Editing an antibody Fv against a BamD-like protein

The target is the outer membrane lipoprotein BamD-like domain-containing protein from Cytophagales.

Target sequence: MKNRLNFTLKPENLVVELLNTAEHYYEQGSYELATSYYTQVIALEPTQANLTYALYMRGMAHYECGEHADALIDWQQAQDLGFEHPWGIDLMELIK

Starting Fv, numbered sequentially along each chain (H: marks heavy, L: light, and target residues have no prefix): VH: QVQLVESGGGVVQPGGSLRLSCAASGFSSSLPYMHWVRQVPGKGLEWVAIILSSRGLTYYADSVQGRFTISRDNSKKTLFLRMNSLRAEDTAVYYCAKIRIRQGAIDYWGQGTLVTVSS VL: DIQMTQSPSTLSASVGDRVTITCRASQGIKDRVAWYQQKPGKAPKLLIYKASILQSGVPSRFSGSGSGTEFTLTITSLQPEDFATYYCQQSKKLLTFGQGTKVEIK

Predicted complex (target, then binder):
């Protein structure tokens, strides 16, 4: 194993690890933890694709918690930044 | 081991109703992004419906809009498709399917349940 | 919406042949294409996603290429287990499947 921790972890690798961790918690229904990890991704100012995806998913986590206003804020920001849903779902329909 | 098992198919008259179930096992505690896809004999595959949230974010193909309802029960890890006002063209094998959202592809399919709409 | 048109509808081939299946989208879909294999009485199985990425466990004789509106699935040396029906699928706007290509033994 010897090299599992890498002091030179690249920013794109960290973003991937945080996204994977957030998705793990989201799938477990741990939406507060998922929100925290998506927030860390957003704070790293990653690529437009990863940034808008993290905003979309943080909005989904808020929505699962009944926090509709917070969800709409995240979804609106994702839309304004050019979010393209992986399945081509119209994000404006989610905002309603 | 991940498994999706559909049930509830059968023969029904036009205008009838039917509810399909899909039991999921080997997944985490919540069901990720689930779909219904159908395969009409003599034709290919047709996407039917998706549910994105336990709170009811849903989308439907135009051919079933207003007649079909997708829902889920996370506590039982079960996906449902309630079909009303059934027509002959709804005759198909119905699959539940799990999609990897970031990749836009179905990575798990059930074995399907047959719905036949005939008089 | 986005239509996916496969060609050919049926293809006769022998073991060892190189097989190519084409799928055309009615509008640009970038790399948002998946390919599936389906054998009679079985559910479809994912082969390729994002036009060219091989799903884990799929033999390397399968490959995908294309972007925009034209996509291909290639089998470089057809094996007996590869006689099946193949579907393309777009995910640019919801999901739409091609009508399928049946690969039959010559």
């Amino acid at each position: 194993m010897k090299n599992r921790l890498n002091f030179t972890l690249k920013p794109e690798n960290l973003v991937v690890e945080l996204l994977n961790t957030a998705e793990h918690y989201y799938e477990q229904g741990s939406y507060e933890l998922a929100t925290s990890y998506y927030t860390q991704v957003i704070a790293l100012e990653p690529t437009q694709a990863n940034l808008t995806y993290a905003l979309y998913m943080r909005g989904m986590a808020h929505y699962e918690c009944g926090e509709h206003a917070d969800a709409l804020i995240d979804w609106q920001q994702a839309q304004d930044l050019g979010f393209e849903h992986p399945w081509g779902i119209d994000l404006m329909e989610l905002i309603k | 081991q991940v498994q999706l098992v559909e049930s509830g198919g059968g023969v029904v008259q036009p205008g009838g109703s039917l509810r399909l179930s899909c039991a999921a096992s080997g997944f985490s505690s919540s069901l990720p992004y689930m779909h219904w896809v159908r395969q009409v004999p003599g034709k290919g595959l047709e996407w039917v419906a998706i549910i994105l949230s336990s709170r009811g974010l849903t989308y439907y193909a135009d051919s079933v809009q207003g007649r079909f309802t997708i829902s889920r029960d996370n506590s039982k890890k079960t996906l449902f498709l309630r079909m009303n006002s059934l027509r002959a063209e709804d005759t198909a094998v119905y699959y539940c399917a799990k999609i990897r959202i970031r990749q836009g592809a179905i990575d798990y399919w059930g074995q399907g349940t047959l719905v036949t709409v005939s008089s | 919406d986005i239509q996916m048109t496969q060609s050919p509808s049926t293809l006769s081939a022998s073991v060892g042949d190189r097989v190519t299946i084409t799928c055309r989208a009615s509008q640009g879909i970038k790399d948002r294409v998946a390919w599936y294999q389906q054998k009679p009485g079985k559910a479809p199985k994912l082969l390729i996603y994002k036009a060219s990425i091989l799903q884990s466990g799929v033999p390397s004789r399968f490959s995908g290429s294309g972007s925009g509106t034209e996509f291909t699935l290639t089998i470089t040396s057809l094996q007996p287990e590869d006689f099946a029906t193949y579907y393309c699928q777009q995910s640019k706007k919801l999901l739409t499947f091609g009508q399928g290509t049946k690969v039959e033994i010559k």

Every structure and binding outcome here is a computed prediction, with no measurement behind it.

1. H:S53G/H:R100W/L:L94I: keep or toss, binding-wise? Result: Toss; predicted binding worsens, and the starting design remains the reference. There, H:Ser53 rests against Tyr63 and hydrogen-bonds to Glu64, H:Arg100 grazes Trp87, and L:Leu94 shares a backbone hydrogen bond with Trp87. Glycine lacks serine's hydroxyl, but the mutant cannot be placed reliably on the target, so the cause stays open.

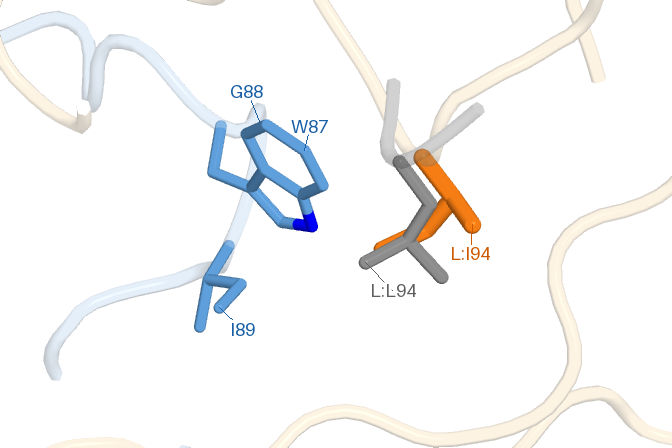
L:L94I beside Trp87, Gly88 and Ile89, with the old side chain gray, the new one orange and target residues blue. Only one of the repeated predictions is pictured each time, with dashes for its possible hydrogen bonds; some don't hold up in repeat predictions, and the text doesn't count them.

2. If H:S53R/H:S54N goes into the binder, is the complex more or less stable? Result: Far less stable, as modelled. Both serines hydrogen-bond to Glu64 in the reference. Larger side chains may crowd this part of CDR-H2, though there is no dependable structure of the mutant to confirm it.

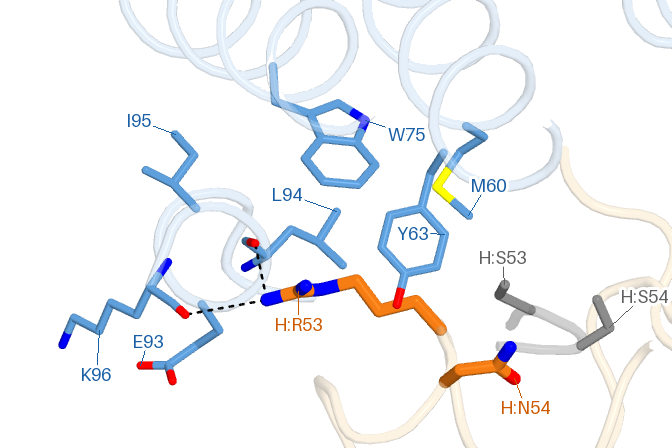
H:S53R/H:S54N, shown with target Met60, Tyr63, Trp75 and Leu94.

3. Does H:R102L/L:R32K make the binder stick better? Result: No, it makes predicted binding worse. In the reference, H:Arg102 lies against Tyr53, while L:Arg32 forms a salt bridge with Glu84 and hydrogen-bonds to the His85 backbone. Leucine gives up a charge and lysine offers fewer hydrogen-bond donors, but where either settles is uncertain.

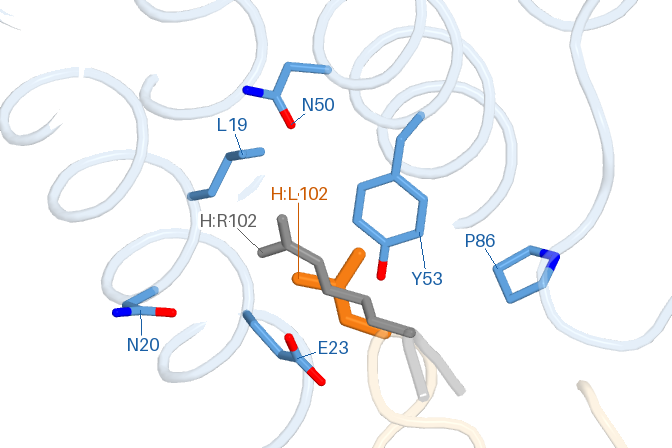
H:R102L, shown with target Asn20, Glu23 and Tyr53.

4. Would H:Y33F/L:S91H be a step backward? Result: No, a predicted step forward, and this mutant becomes the reference. H:Phe33 keeps the tyrosine's contacts with Tyr26 and Trp87 and adds Met57 and Met60, nonpolar neighbours that plausibly suit a ring without a hydroxyl. Where L:Ser91 only skims the target, histidine hydrogen-bonds to the Pro86 backbone and leans on Trp87. H:Ile101 also trades His85 and Trp87 for Glu23 and Glu27. Either edit, or both, could supply the gain.

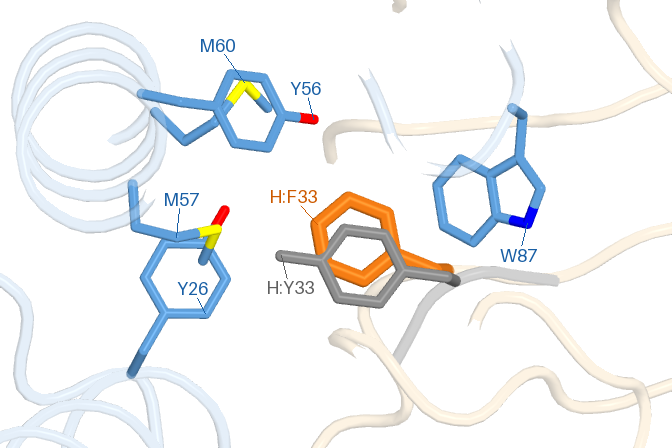
H:Y33F among target Tyr26, Tyr56, Met57, Met60 and Trp87.

5. With H:Y59F/L:L94F, does the binder become less sticky? Result: No, it is predicted to be about equally sticky, so the reference stands. H:Phe59 adds Glu93 and Leu94 to the tyrosine's contact with Ile89. L:Phe94 keeps the backbone bond to Trp87 and also reaches Ile89. The extra contacts bring no evident benefit.

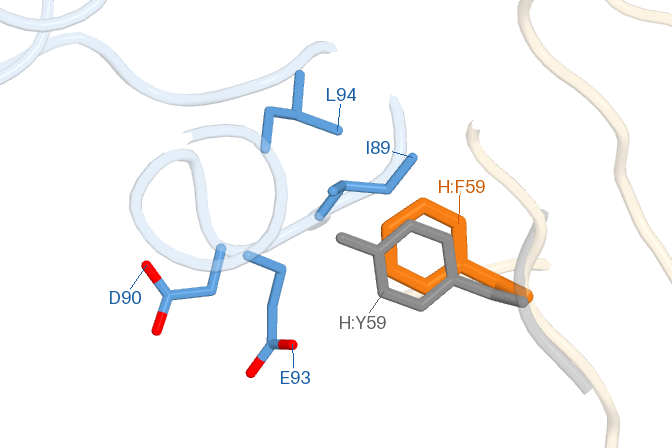
H:Y59F beside target Ile89, Glu93 and Leu94.

6. Keep or toss H:S53H/L:K30N? Result: Toss; computed binding worsens. H:His53 touches Met60 and Tyr63 but loses the serine's hydrogen bond to Glu64, and nearby H:Arg55 loses its bonds to the target backbone. Neutral L:Asn30 gives up the lysine's salt bridge with Glu84. These polar losses probably outweigh a new hydrogen bond from H:Ser28 to the Gln28 backbone.

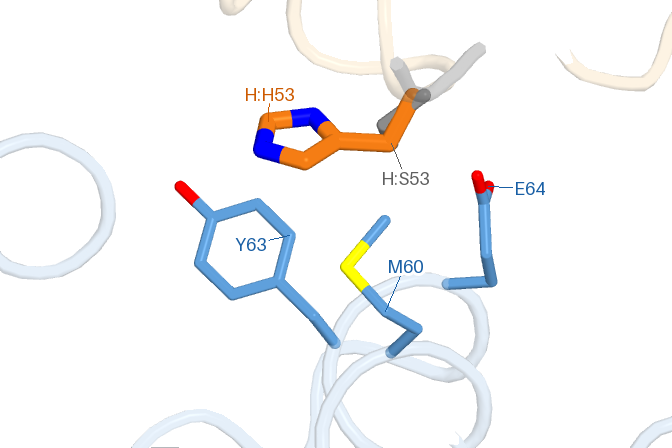
H:S53H beside target Met60, Tyr63 and Glu64.

7. Is the complex more or less stable with H:S28A/H:L31G/H:G104D? Result: More stable, by prediction, and all three edits join the reference. H:Gly104 only brushes Trp87, whereas aspartate settles against Pro86. H:Ala28 swaps a faint touch on Gln28 for one on Glu27, and neither leucine nor glycine at H:31 holds a lasting contact. The aspartate is a tempting explanation, but a change in the shape of CDR-H1 could also contribute.

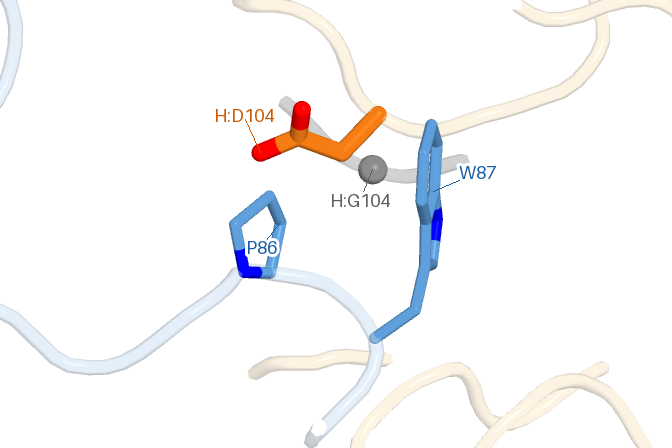
H:G104D beside target Pro86 and Trp87.

8. Does L:H91A/L:L95Y give the binder a better grip? Result: No, modelled binding gets worse. Alanine loses the histidine's hydrogen bond to Pro86 and its packing against Trp87. L:Tyr95 meets Trp87 as the leucine does, while H:Phe33 loses touch with that ring. A looser fit around the tryptophan may explain the decline.

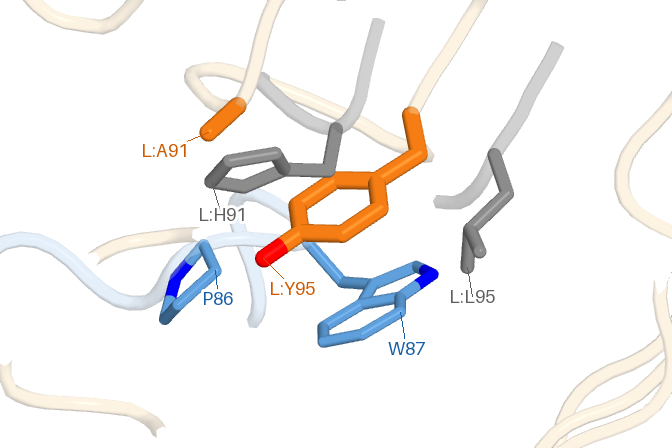
L:H91A/L:L95Y beside target Pro86 and Trp87.

9. Would H:S54A/L:R32H set this binder back? Result: No, the prediction is more like standing still, and the reference stays. H:Ala54 loses the side-chain hydrogen bond to Glu64 but keeps the backbone one. L:His32 merely grazes Pro86, giving up the arginine's salt bridge with Glu84 and its bonds to the Glu84 and His85 backbone. The contacts do not explain why these losses cost so little.

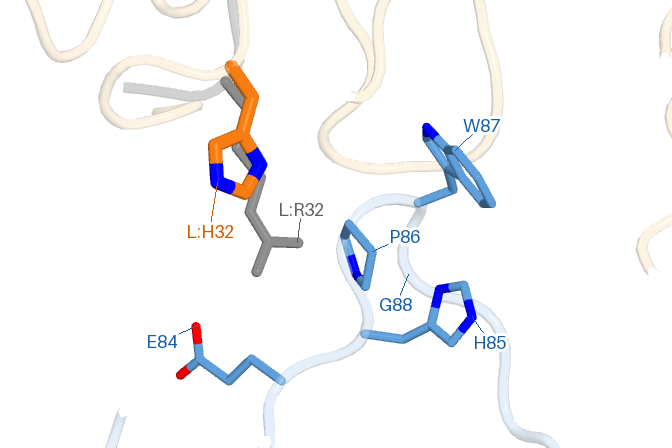
L:R32H beside target Glu84, His85 and Pro86.

10. Does H:S30K/H:I106L leave the binder less sticky? Result: No, it is predicted to be stickier, and this mutant is the new reference. H:Ser30 has no persistent contact, while the longer lysine reaches Gln28. Neither isoleucine nor leucine at H:106 steadily engages the target. The added reach may help, though an indirect effect through CDR-H3 is also possible.

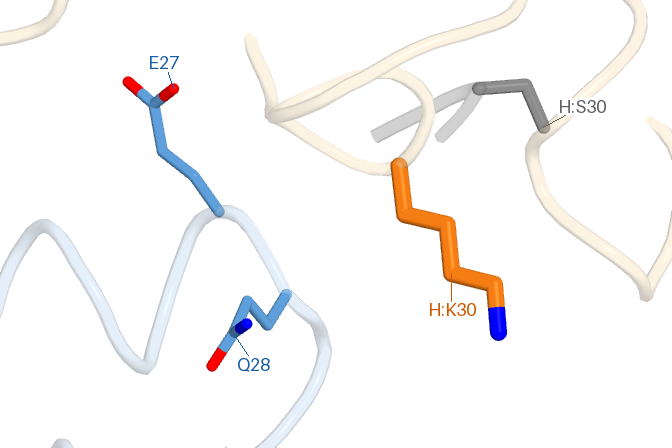
H:S30K beside target Glu27 and Gln28.

11. H:L57Q/L:L94M: one to keep, or one to toss? Result: Toss; predicted binding worsens sharply. H:Leu57 nestles against Met60 and Tyr63, and glutamine leaves both for target Leu94. H:Phe33 also loses Tyr56 and Met57. Since L:Met94 preserves the leucine's contacts with Trp87 and Ile89, the likelier problem is a polar amide on a hydrophobic patch.

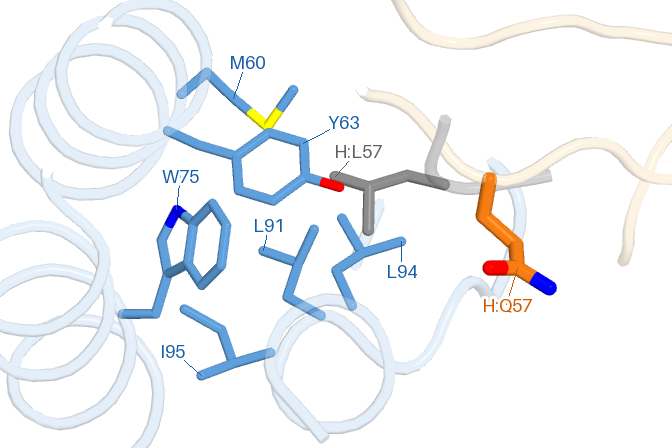
H:L57Q among target Met60, Tyr63, Trp75 and Leu94.

12. If H:Y59F/H:D104S goes in, does the complex gain or lose stability? Result: It loses a great deal, as computed. H:Phe59 retains the tyrosine's contacts with Ile89 and Leu94. H:Asp104 rests on Pro86 and, in the current reference, bonds through its backbone to Trp87, whereas serine scarcely reaches either. Because H:Y59F is tolerated in mutant 5, albeit in another setting, suspicion falls on H:D104S.

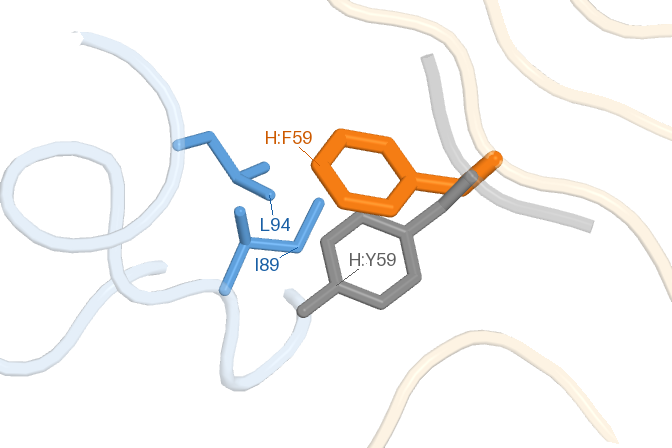
H:Y59F beside target Ile89 and Leu94.

13. What is your view: does H:F27Q/H:I101R/L:L94I improve binding? Result: No, predicted binding is far worse. H:Gln27 abandons the phenylalanine's contacts with His24 and Gln28. H:Arg101 exchanges the isoleucine's packing against Glu23, Tyr26, Glu27 and Tyr53 for a hydrogen bond to Asn20. L:Ile94 behaves like the leucine, but the H:Lys98 salt bridge with Glu27 and the H:Asp104 bond to Trp87 disappear. Despite its glutamates, this helical surface seems to reward nonpolar packing.

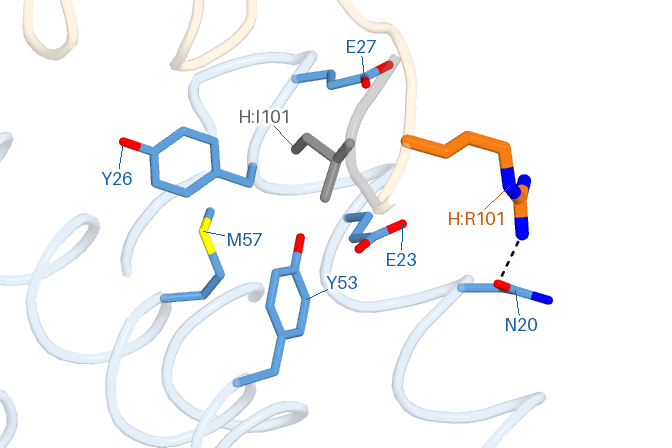
H:I101R among target Asn20, Glu23, Tyr26, Glu27 and Tyr53.

14. Is H:I50R/H:T58Y/L:L94F a step backward? Result: Yes, modelled binding worsens greatly. H:Arg50 keeps the isoleucine's contact with Trp87 and adds Ile89, but a charge among these nonpolar groups may be costly. H:Tyr58 loses the threonine's faint touch on target Leu94. L:Phe94 loses Ile89 and the backbone bond to Trp87. It holds both in mutant 5, which suggests that its surroundings now displace it.

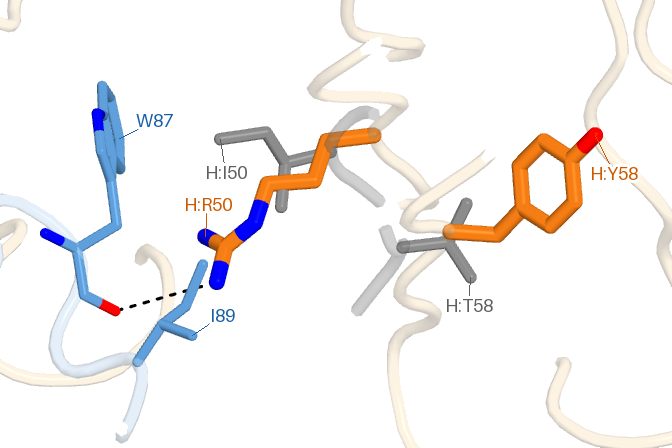
H:I50R/H:T58Y, shown with target Trp87 and Ile89.

15. With H:S53G/H:D104G, does the binder's hold weaken? Result: Yes, it is predicted to be much weaker. H:Gly53 loses the serine's contact with Tyr63 and hydrogen bond to Glu64. H:Gly104 loses the aspartate's contact with Pro86 and backbone bond to Trp87. Glycine may also loosen both loops, and contacts gained elsewhere apparently fail to compensate.

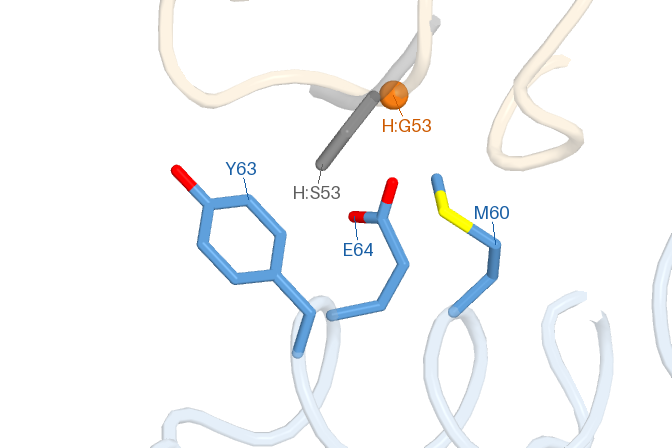
H:S53G beside target Met60, Tyr63 and Glu64.

16. Would H:G31Y/H:F33Y make the complex more or less stable? Result: Far less stable, by prediction. H:Tyr31 presses on Glu27, which glycine hardly meets. H:Tyr33 keeps Trp87 but replaces packing against Tyr56 and Met57 with a hydrogen bond to Tyr56 and a contact with Met60. H:Lys98 loses its salt bridge with Glu27 and H:Asp104 its bond to Trp87, so the added bulk may push CDR-H3 out of position.

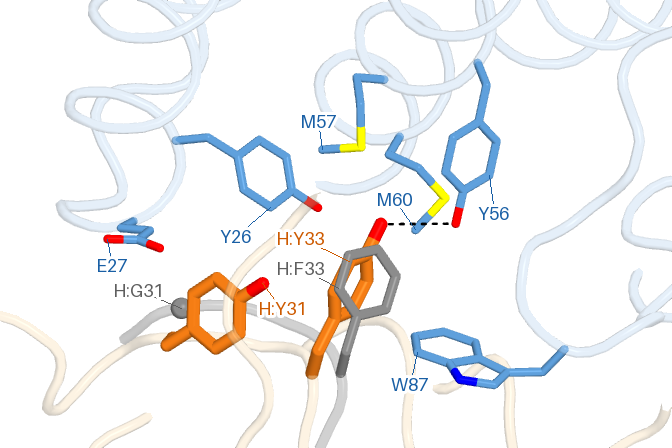
H:G31Y/H:F33Y among target Tyr26, Glu27, Tyr56, Met57 and Trp87.

The best design overall is mutant 10, which is predicted to bind far better than the start. It carries H:S28A/H:S30K/H:L31G/H:Y33F/H:G104D/H:I106L/L:S91H.

Final sequence: VH: QVQLVESGGGVVQPGGSLRLSCAASGFASKGPFMHWVRQVPGKGLEWVAIILSSRGLTYYADSVQGRFTISRDNSKKTLFLRMNSLRAEDTAVYYCAKIRIRQDALDYWGQGTLVTVSS VL: DIQMTQSPSTLSASVGDRVTITCRASQGIKDRVAWYQQKPGKAPKLLIYKASILQSGVPSRFSGSGSGTEFTLTITSLQPEDFATYYCQQHKKLLTFGQGTKVEIK

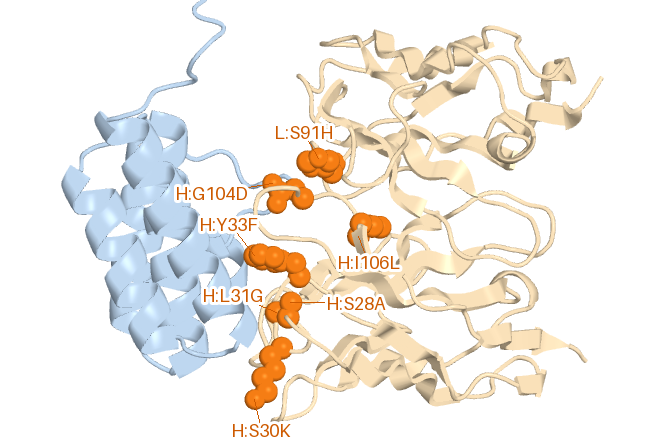
The whole final complex, with the target pale blue, the binder pale orange and side chains that differ from the start as orange spheres.

What, then, does this target want from a binder? The predictions favor a close fit around its Trp87 loop. Nonpolar H:Phe33, H:Ile50, H:Ile99 and L:Leu95 surround the tryptophan, while L:His91 and the backbones of H:Asp104 and L:Leu94 hydrogen-bond to the loop. Designs with aspartate at H:104 fare better than those with serine or glycine.

On the helices, the predictions favor hydrophobic side chains at H:27, H:57 and H:101, and a small hydrogen-bonding serine at H:53 facing Glu64. H:Lys30 extends the interface at Gln28, and H:Lys98, H:Arg102 and L:Lys30 pair with Glu27, Glu23 and Glu84 respectively. There appears to be some latitude at H:54, H:59, L:32 and L:94.

The predictions argue against putting polar or charged groups at the hydrophobic sites, enlarging or removing the H:53 side chain, trimming L:91 or H:104, and placing tyrosines together at H:31 and H:33. Since every mutant combines edits, each preference for a single position remains an inference.